# Nanobody design against an Armatimonadota PIG-L family deacetylase

The starting design is a nanobody (VHH) of 117 residues, modelled with all three of its CDR loops against a mostly helical patch of the target, a PIG-L family deacetylase from an Armatimonadota bacterium. All structures and outcomes here are computed predictions about the interface, not measurements.

Target sequence: MDNSQDMRLVESLLASNRALFVGAHPDDIEFRAGGLVHLLRRRGAEVIFVIATRGGKRLRWPLNRLLERIRSSNQLRAARILGGAEVVLRDYPDGGLPSHIDSFAEDLKSLIEQRKPDVVLCWDPEFVSHPHPDHKAAADAAAAACSDKLGKLDVGVCFYGAPRPNLWVALDDGAVRAKIKSIRAHATEAPWPYFDLRGKRWLLSWMRAEGAKVGAEYAESFRVRLTPPHPPSSP

Starting design: QVQLVESGGGLVQSGDSLRLSCTASGRTIGNYIVGWYRQAPGKRRELVADIDLVGEPDYADSVKGRFTISRDNTKDTVYLQMNSLKPEDTAVYYCNAITGEDSSDYWGKGTQVTVSS

Predicted complex (target, then binder):
Amino acid sequence: MDNSQDMRLVESLLASNRALFVGAHPDDIEFRAGGLVHLLRRRGAEVIFVIATRGGKRLRWPLNRLLERIRSSNQLRAARILGGAEVVLRDYPDGGLPSHIDSFAEDLKSLIEQRKPDVVLCWDPEFVSHPHPDHKAAADAAAAACSDKLGKLDVGVCFYGAPRPNLWVALDDGAVRAKIKSIRAHATEAPWPYFDLRGKRWLLSWMRAEGAKVGAEYAESFRVRLTPPHPPSSP
Amino acid sequence: QVQLVESGGGLVQSGDSLRLSCTASGRTIGNYIVGWYRQAPGKRRELVADIDLVGEPDYADSVKGRFTISRDNTKDTVYLQMNSLKPEDTAVYYCNAITGEDSSDYWGKGTQVTVSS
Repeated sequence: MDNSQDMRLVESLLASNRALFVGAHPDDIEFRAGGLVHLLRRRGAEVIFVIATRGGKRLRWPLNRLLERIRSSNQLRAARILGGAEVVLRDYPDGGLPSHIDSFAEDLKSLIEQRKPDVVLCWDPEFVSHPHPDHKAAADAAAAACSDKLGKLDVGVCFYGAPRPNLWVALDDGAVRAKIKSIRAHATEAPWPYFDLRGKRWLLSWMRAEGAKVGAEYAESFRVRLTPPHPPSSP
Repeated sequence: QVQLVESGGGLVQSGDSLRLSCTASGRTIGNYIVGWYRQAPGKRRELVADIDLVGEPDYADSVKGRFTISRDNTKDTVYLQMNSLKPEDTAVYYCNAITGEDSSDYWGKGTQVTVSS
């Protein structure tokens, strides 16, 4: 593999003016791409999160609604910590997103047409054979929203959680700290119940391992697919 | 999804050395923090050593300077070299692997180490 990654792709991603991040659950984006979000915000890019579910599934009604409120609040706080992303929270059933892919894709299409992001970031559909079904569903909805009827992508797509990444974004210490702090904001019911004992250590180690691949102390990795350029708009 | 198999345990004399191996199958071990825990009869399971994705180790105070953990990702194996063994090191030693990708804690079935005086 050519490890000299195309620095023009990295520079192009970091030069985006408007990025739309798609998540299935609160914390997906922070865990996988929080460093990138922080770097984009530091450079003045507009960042929008679209989160399909509110993450209440592990509790039964009515306590699941309290958990959804708490996790929604935590998502807003995490976005502020990363530098101020706009958060669009949907209310698809946690664990049920596969039954709503078409509806979510229509939501995403509408947002993409309205906001005209330079890039859409979402779960990699190739993410390991047994991912959470909502992750795959969110990936499929995002792919549908970014494609024309022939399956060609209309908007640049950057996949997080990629098993075969082709792009590494180096993170400085500030971006790493912002990422960690944003993940801690999801303290009540993160996928990592022992975050400070184990999850944080794994995450730091993962970022170091990715950074080593491109001569950086820390990195996040992605798989990027370029789309055709947008039609020229009026100056 | 990862299966861990420990080997290398046995009965040794005080002052001897042993090398434990933990070999993974199902998924590559390179994406895991891998550690050795031990449990003596009547005691709680305790961390002995672990090693992260870039090869940085961490050790319990009781084994520092005597034990060395290492990983060989090409063989999907993590080793614990145990030198200057003491009767207090007698325990079942368990391999543990964690990843942030699926929130799971994976454990082997353990291997017995017995150090006679």

Numbering runs sequentially along each chain and follows no antibody scheme. In CDR1, binder I33 rests on target R201 and W202, and the backbone of binder N31 hydrogen-bonds to that tryptophan. In CDR2, binder D52, L53 and V54 lie along the target helix from W202 to A209, while binder D50 and E56 form salt bridges with target R201 and R208, respectively. CDR3 meets target R198 through I98 and D105, and target W202 through T99 and E101.

Each trial is made from and compared with the reference, the best design so far, which is initially the starting design.

Trial 1. The replacements are G to D at position 100 and S to A at position 103, both in CDR3. The glycine only grazes target F31 and W202, and the serine has no lasting contact. With this pair logged, predicted affinity for the target is much worse, and the reference stays. Binder D100 forms a salt bridge with target R32 and lies against target W202, but binder E101 loses its contact with that tryptophan. The loop may need the small size or flexibility of glycine, although the effect of the alanine cannot be separated out.

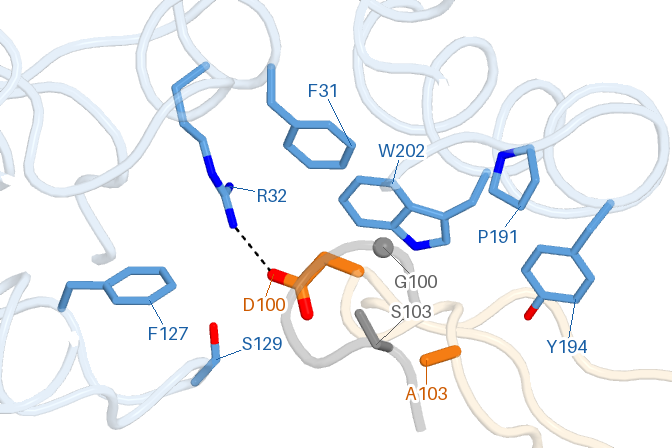
G to D at position 100 and S to A at position 103 near target F31, R32, Y194 and W202, with old side chains gray, new ones orange and target residues blue. The close-ups each come from a single predicted structure, whose polar contacts are dashed; the text counts only contacts that most of the models share.

Trial 2. This trial combines L to F at position 53 in CDR2 with S to T at position 103 in CDR3. The leucine sits against target W202, S205 and W206, with a backbone hydrogen bond to S205, while the serine has no regular partner. Assuming the binder acquires both, the complex is expected to be far less stable, so neither is kept. The variant cannot be placed reliably on the target. A rigid aromatic ring may suit this spot less well than leucine, but there are no dependable contacts to confirm that.

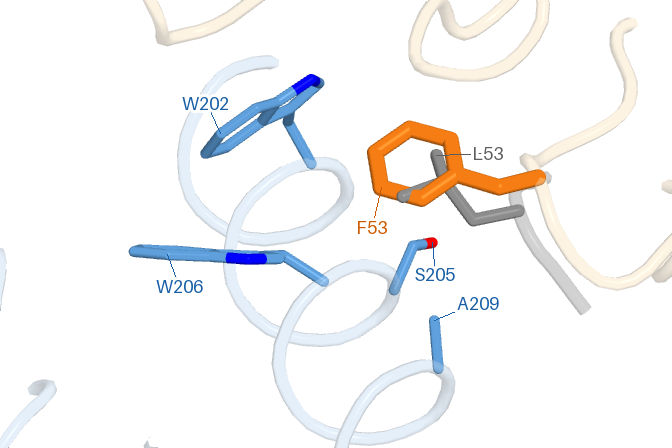
L to F at position 53, with target W202, S205, W206 and A209.

Trial 3. The single replacement is S to D at position 103, where the CDR3 serine makes no sustained contact. In the prediction, it seems inconsequential for binding, and the reference is unchanged. The aspartate finds no steady partner either, which probably explains why the added negative charge matters so little.

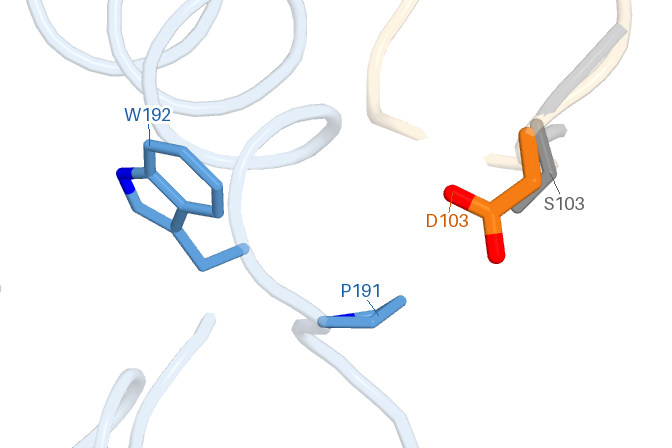
S to D at position 103, with target P191 and W192.

Trial 4. The replacement is N to M at position 31 in CDR1, where the binder backbone hydrogen-bonds to target W202. With the methionine logged, predicted affinity is roughly maintained, and the reference keeps its asparagine. The hydrogen bond survives, presumably because it does not depend on the side chain. Binder S103 also comes to touch and hydrogen-bond with target Y194, without evident benefit.

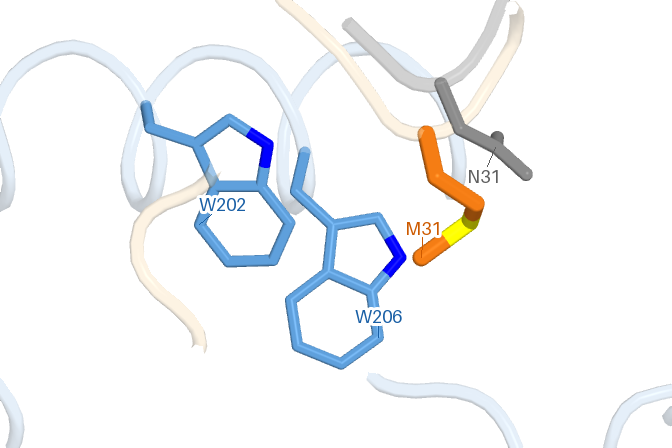
N to M at position 31, with target W202 and W206.

Trial 5. The replacements are L to R at position 53 in CDR2 and E to Q at position 101 in CDR3. The leucine covers target W202, S205 and W206, and the glutamate leans on target R32 and W202. If the binder takes on both, the modelled complex is much less stable, and the pair is dropped. No trustworthy placement emerges. Arginine brings a charge to a largely aromatic patch, and glutamine removes a negative charge beside target R32; either could be costly.

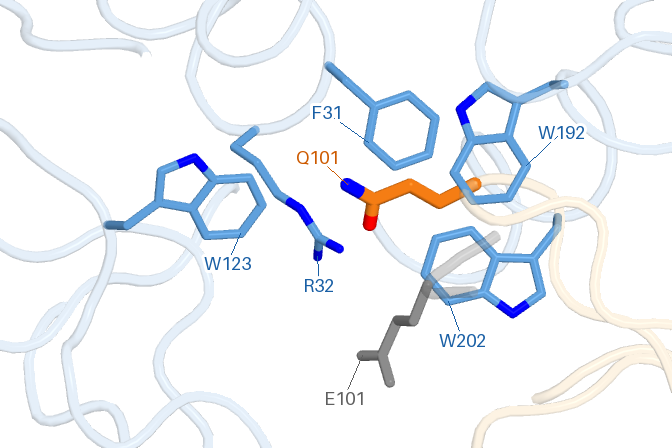
E to Q at position 101, with the variant laid onto the earlier design's pose beside target F31, R32, W123, W192 and W202.

Trial 6. Here L to N at position 53 accompanies D to Y at position 102. The CDR2 leucine lies on target W202, S205 and W206, whereas the CDR3 aspartate has no consistent contact. Placed in the reference, the pair seems strongly unfavorable to predicted binding and is not carried forward. How this variant sits is uncertain. A short, polar asparagine is plausibly a poor substitute for leucine against tryptophans, though the tyrosine may share the blame.

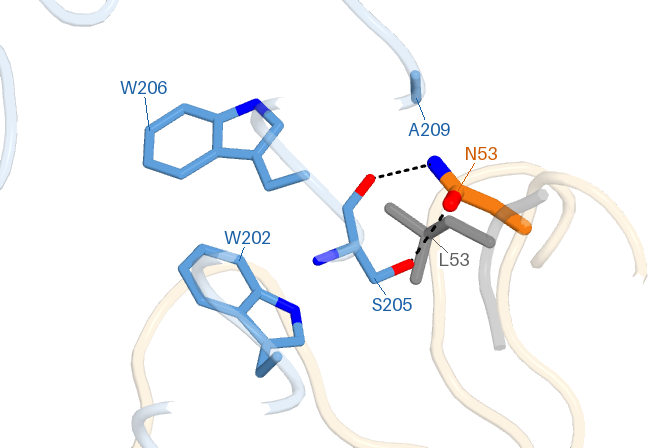
L to N at position 53, with target W202, S205, W206 and A209.

Trial 7. The replacement is D to P at position 52, a CDR2 residue that touches target S205. With the proline logged, computed affinity worsens sharply, and the reference stands. The binder no longer has a well-defined position on the target. Proline restricts the backbone and removes its amide hydrogen, so it may distort the loop that presents binder L53 and V54 to the helix.

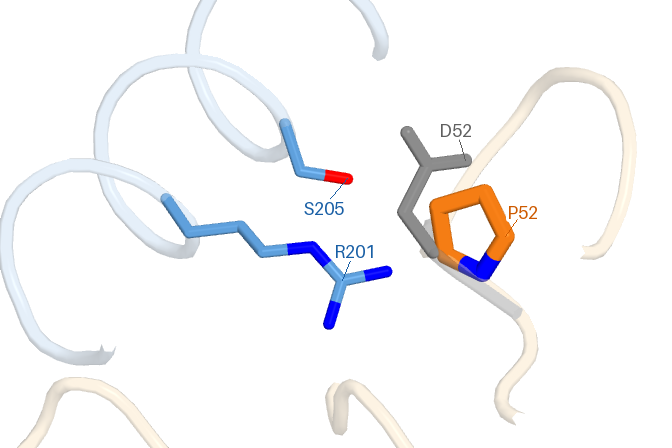
D to P at position 52, with target R201 and S205.

Trial 8. This trial makes D to Q at position 52 and E to I at position 101. The CDR2 aspartate contacts target S205, and the CDR3 glutamate contacts target R32 and W202. Assuming both are acquired, the complex is predicted to be less stable, so the reference is retained. Binder Q52 hydrogen-bonds to target S205, and binder I101 settles on target F31, W202 and L203. The binder shifts, gaining contacts with target S205, A209 and Y194, while its L53 leaves target W202. The added contacts may fail to repay that shift or the loss of an acid near target R32.

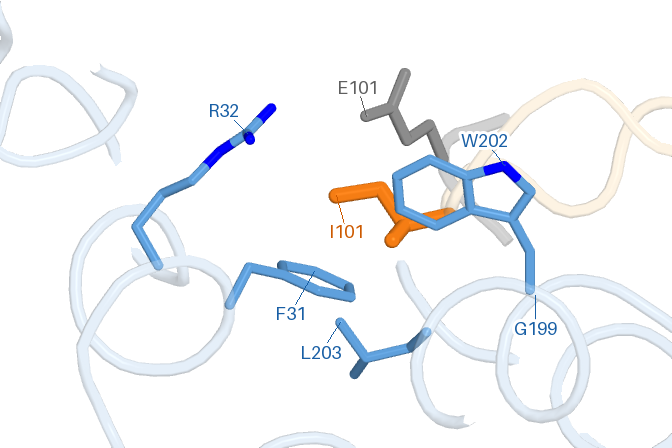
E to I at position 101, with the old binder laid onto the new pose beside target F31, R32, G199, W202 and L203.

Trial 9. The replacements are I to F at position 33 in CDR1 and V to P at position 54 in CDR2. The isoleucine rests on target R201 and W202, and the valine on target R208 and A209. Together they appear highly unfavorable to modelled binding and are discarded. The prediction yields no dependable arrangement of the complex. The larger ring could crowd the helix, or the proline could reshape CDR2.

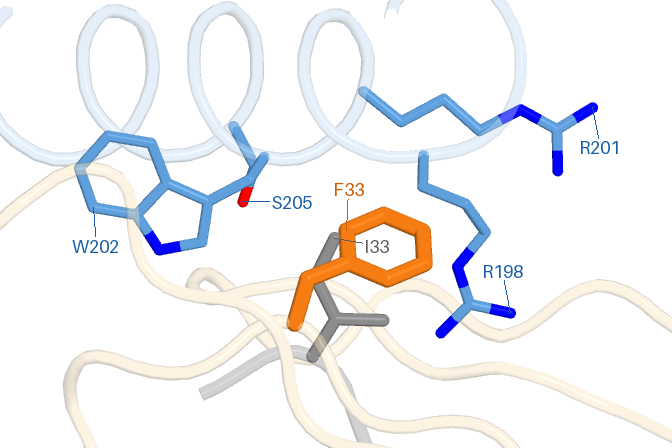
I to F at position 33, with target R198, R201, W202 and S205.

Trial 10. This trial pairs D to K at position 58 in CDR2 with T to H at position 99 in CDR3. The aspartate just brushes target R201, and the threonine lies against target W202. With both logged, predicted affinity improves, and this design becomes the reference. Binder H99 touches target H130 as well as W202. Binder E101 gains target F31, although it and binder L53 lose contact with target W202. Binder K58 sits near target R201, a pairing of like charges that offers no obvious advantage. The broader reach of histidine is a plausible explanation, but neither replacement is tested alone.

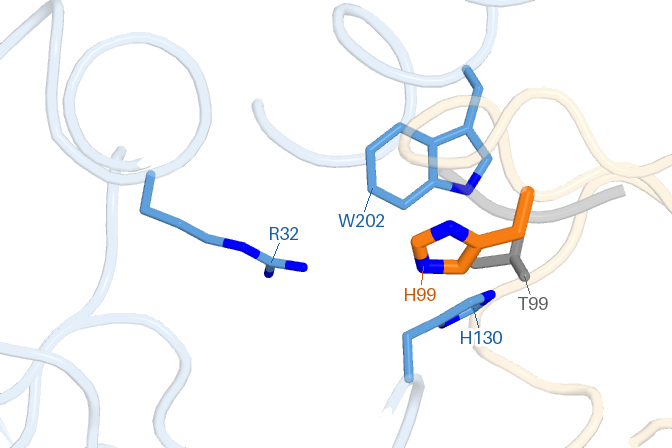
T to H at position 99, with target R32, H130 and W202.

Trial 11. The replacement is S to K at position 103, where the CDR3 serine still has no stable partner. Assuming the binder acquires the lysine, the complex is expected to be more stable, and the variant is the new reference. Binder K103 lies along target E189 and forms a salt bridge with it, despite the positive charge of target R58 nearby. A long, basic side chain apparently reaches an acid that serine cannot use, which also fits the neutral result for aspartate in trial 3.

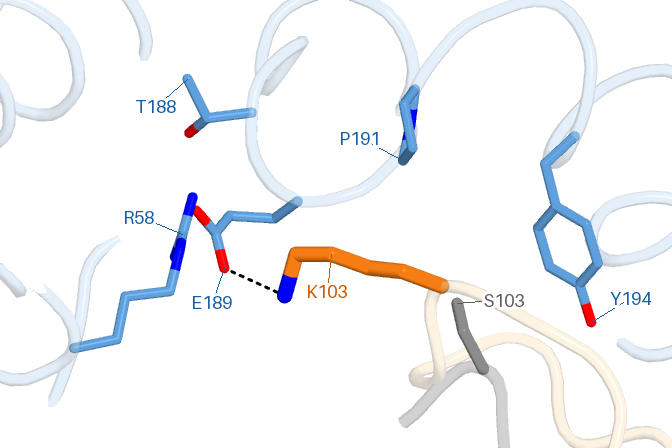
S to K at position 103, with target R58, T188, E189, P191 and Y194.

Trial 12. The replacements are I to F at position 98 and D to E at position 102, both in CDR3. In the current reference, the isoleucine touches target R198 and the aspartate hydrogen-bonds to target H130. The pair seems favorable to predicted binding and enters the reference. Binder F98 spreads across target R198, G199 and W202, and binder E102 rests on target P131. Binder D52, E56 and E101 pick up contacts with target S205, R201 and R32, respectively, while binder R27 loses target H130 and binder Y37 loses a hydrogen bond to target R198. The aromatic ring may cover the helix more fully, though the longer acid could contribute too.

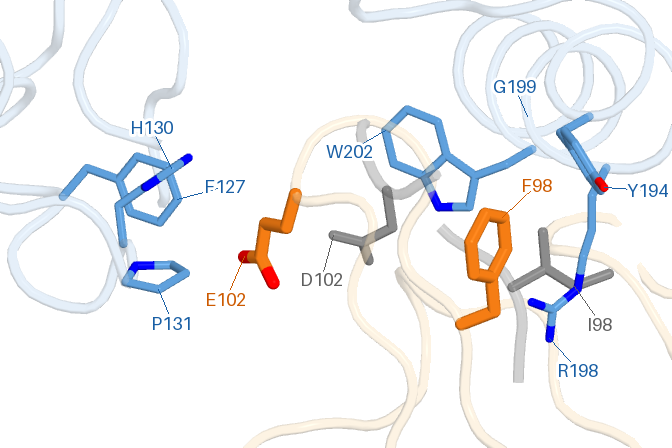
I to F at position 98 and D to E at position 102, with target H130, P131, R198, G199 and W202.

Trial 13. This trial makes L to F at position 53 in CDR2 and F to L at position 98 in CDR3. The old leucine touches target S205 and W206, and the old phenylalanine spans target R198, G199 and W202. With the exchange logged, computed affinity is far worse, and the reference stays. Binder F53 adds target W202 and A209, but binder L98 reaches only target R198. Among other rearrangements, binder V54 leaves target R208 and binder E101 leaves target R32. Reduced coverage at position 98 and extra bulk at position 53 may both hurt, the latter in keeping with trial 2.

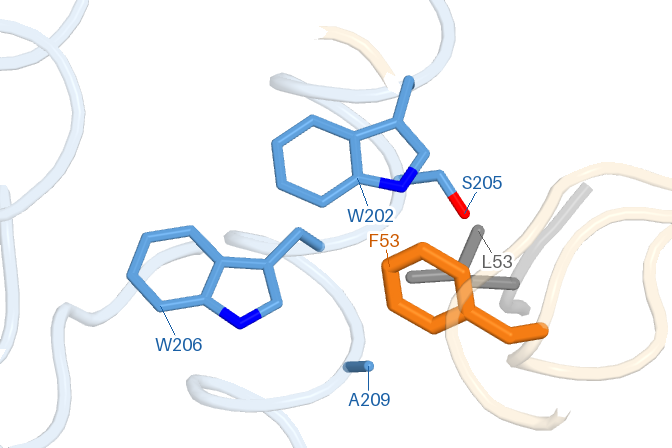
L to F at position 53, with target W202, S205, W206 and A209.

Trial 14. The CDR3 replacements are F to I at position 98 and G to R at position 100. The phenylalanine covers target R198, G199 and W202, while the glycine lightly touches target F31 and W202. If the binder acquires both, the complex is predicted to be much less stable, and neither is kept. Binder I98 contacts only target R198. Binder R100 presses on target F31 and W202 and hydrogen-bonds to the backbone of target E189, but the binder moves and its E101 loses target F31. As in trial 1, a side chain at position 100 may displace its neighbor, here compounded by the loss of the ring.

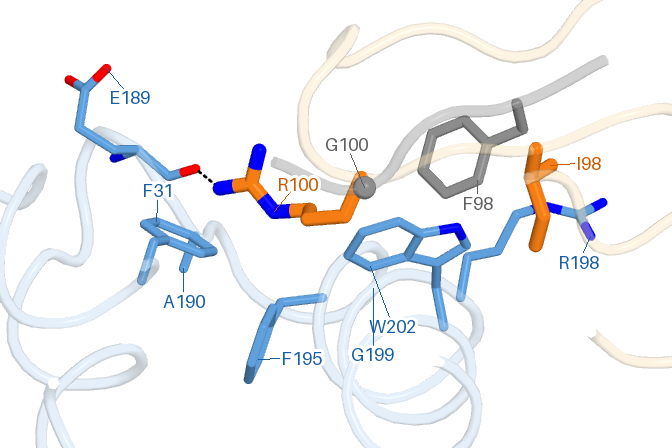
G to R at position 100 and F to I at position 98, with target F31, E189, R198, G199 and W202.

The best design overall comes from trial 12 and is predicted to bind far better than the start. It carries D to K at position 58, I to F at position 98, T to H at position 99, D to E at position 102 and S to K at position 103.

Final design: QVQLVESGGGLVQSGDSLRLSCTASGRTIGNYIVGWYRQAPGKRRELVADIDLVGEPKYADSVKGRFTISRDNTKDTVYLQMNSLKPEDTAVYYCNAFHGEEKSDYWGKGTQVTVSS

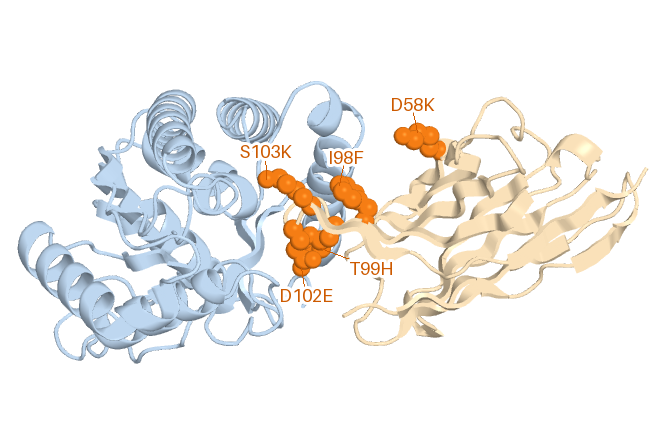
The whole final complex, with the target pale blue, the binder pale orange and the side chains that differ from the start as orange spheres.

The predictions favor a binder that covers the target helix from R198 to A209, especially W202. Aliphatic side chains serve at binder positions 33, 53 and 54, with phenylalanine at 98 and histidine at 99, although each ring arrives alongside another replacement. Around this core, they favor complementary charges: binder D50 with target R201, binder D105 with target R198, and binder E101 with target R32. The only gain traced to a single replacement is lysine at position 103, which in the final model lies against target E189 and forms its salt bridge with target D27.

The predictions argue against proline at binder position 52. On the weaker evidence of paired replacements, they also disfavor proline at 54, phenylalanine at 33, aromatic, basic or polar substitutes for leucine at 53, a charged side chain in place of glycine at 100, and loss of the ring at 98 or the acid at 101. Extra contacts alone are a poor guide, since several variants gain them while disturbing existing ones and are predicted to bind less well.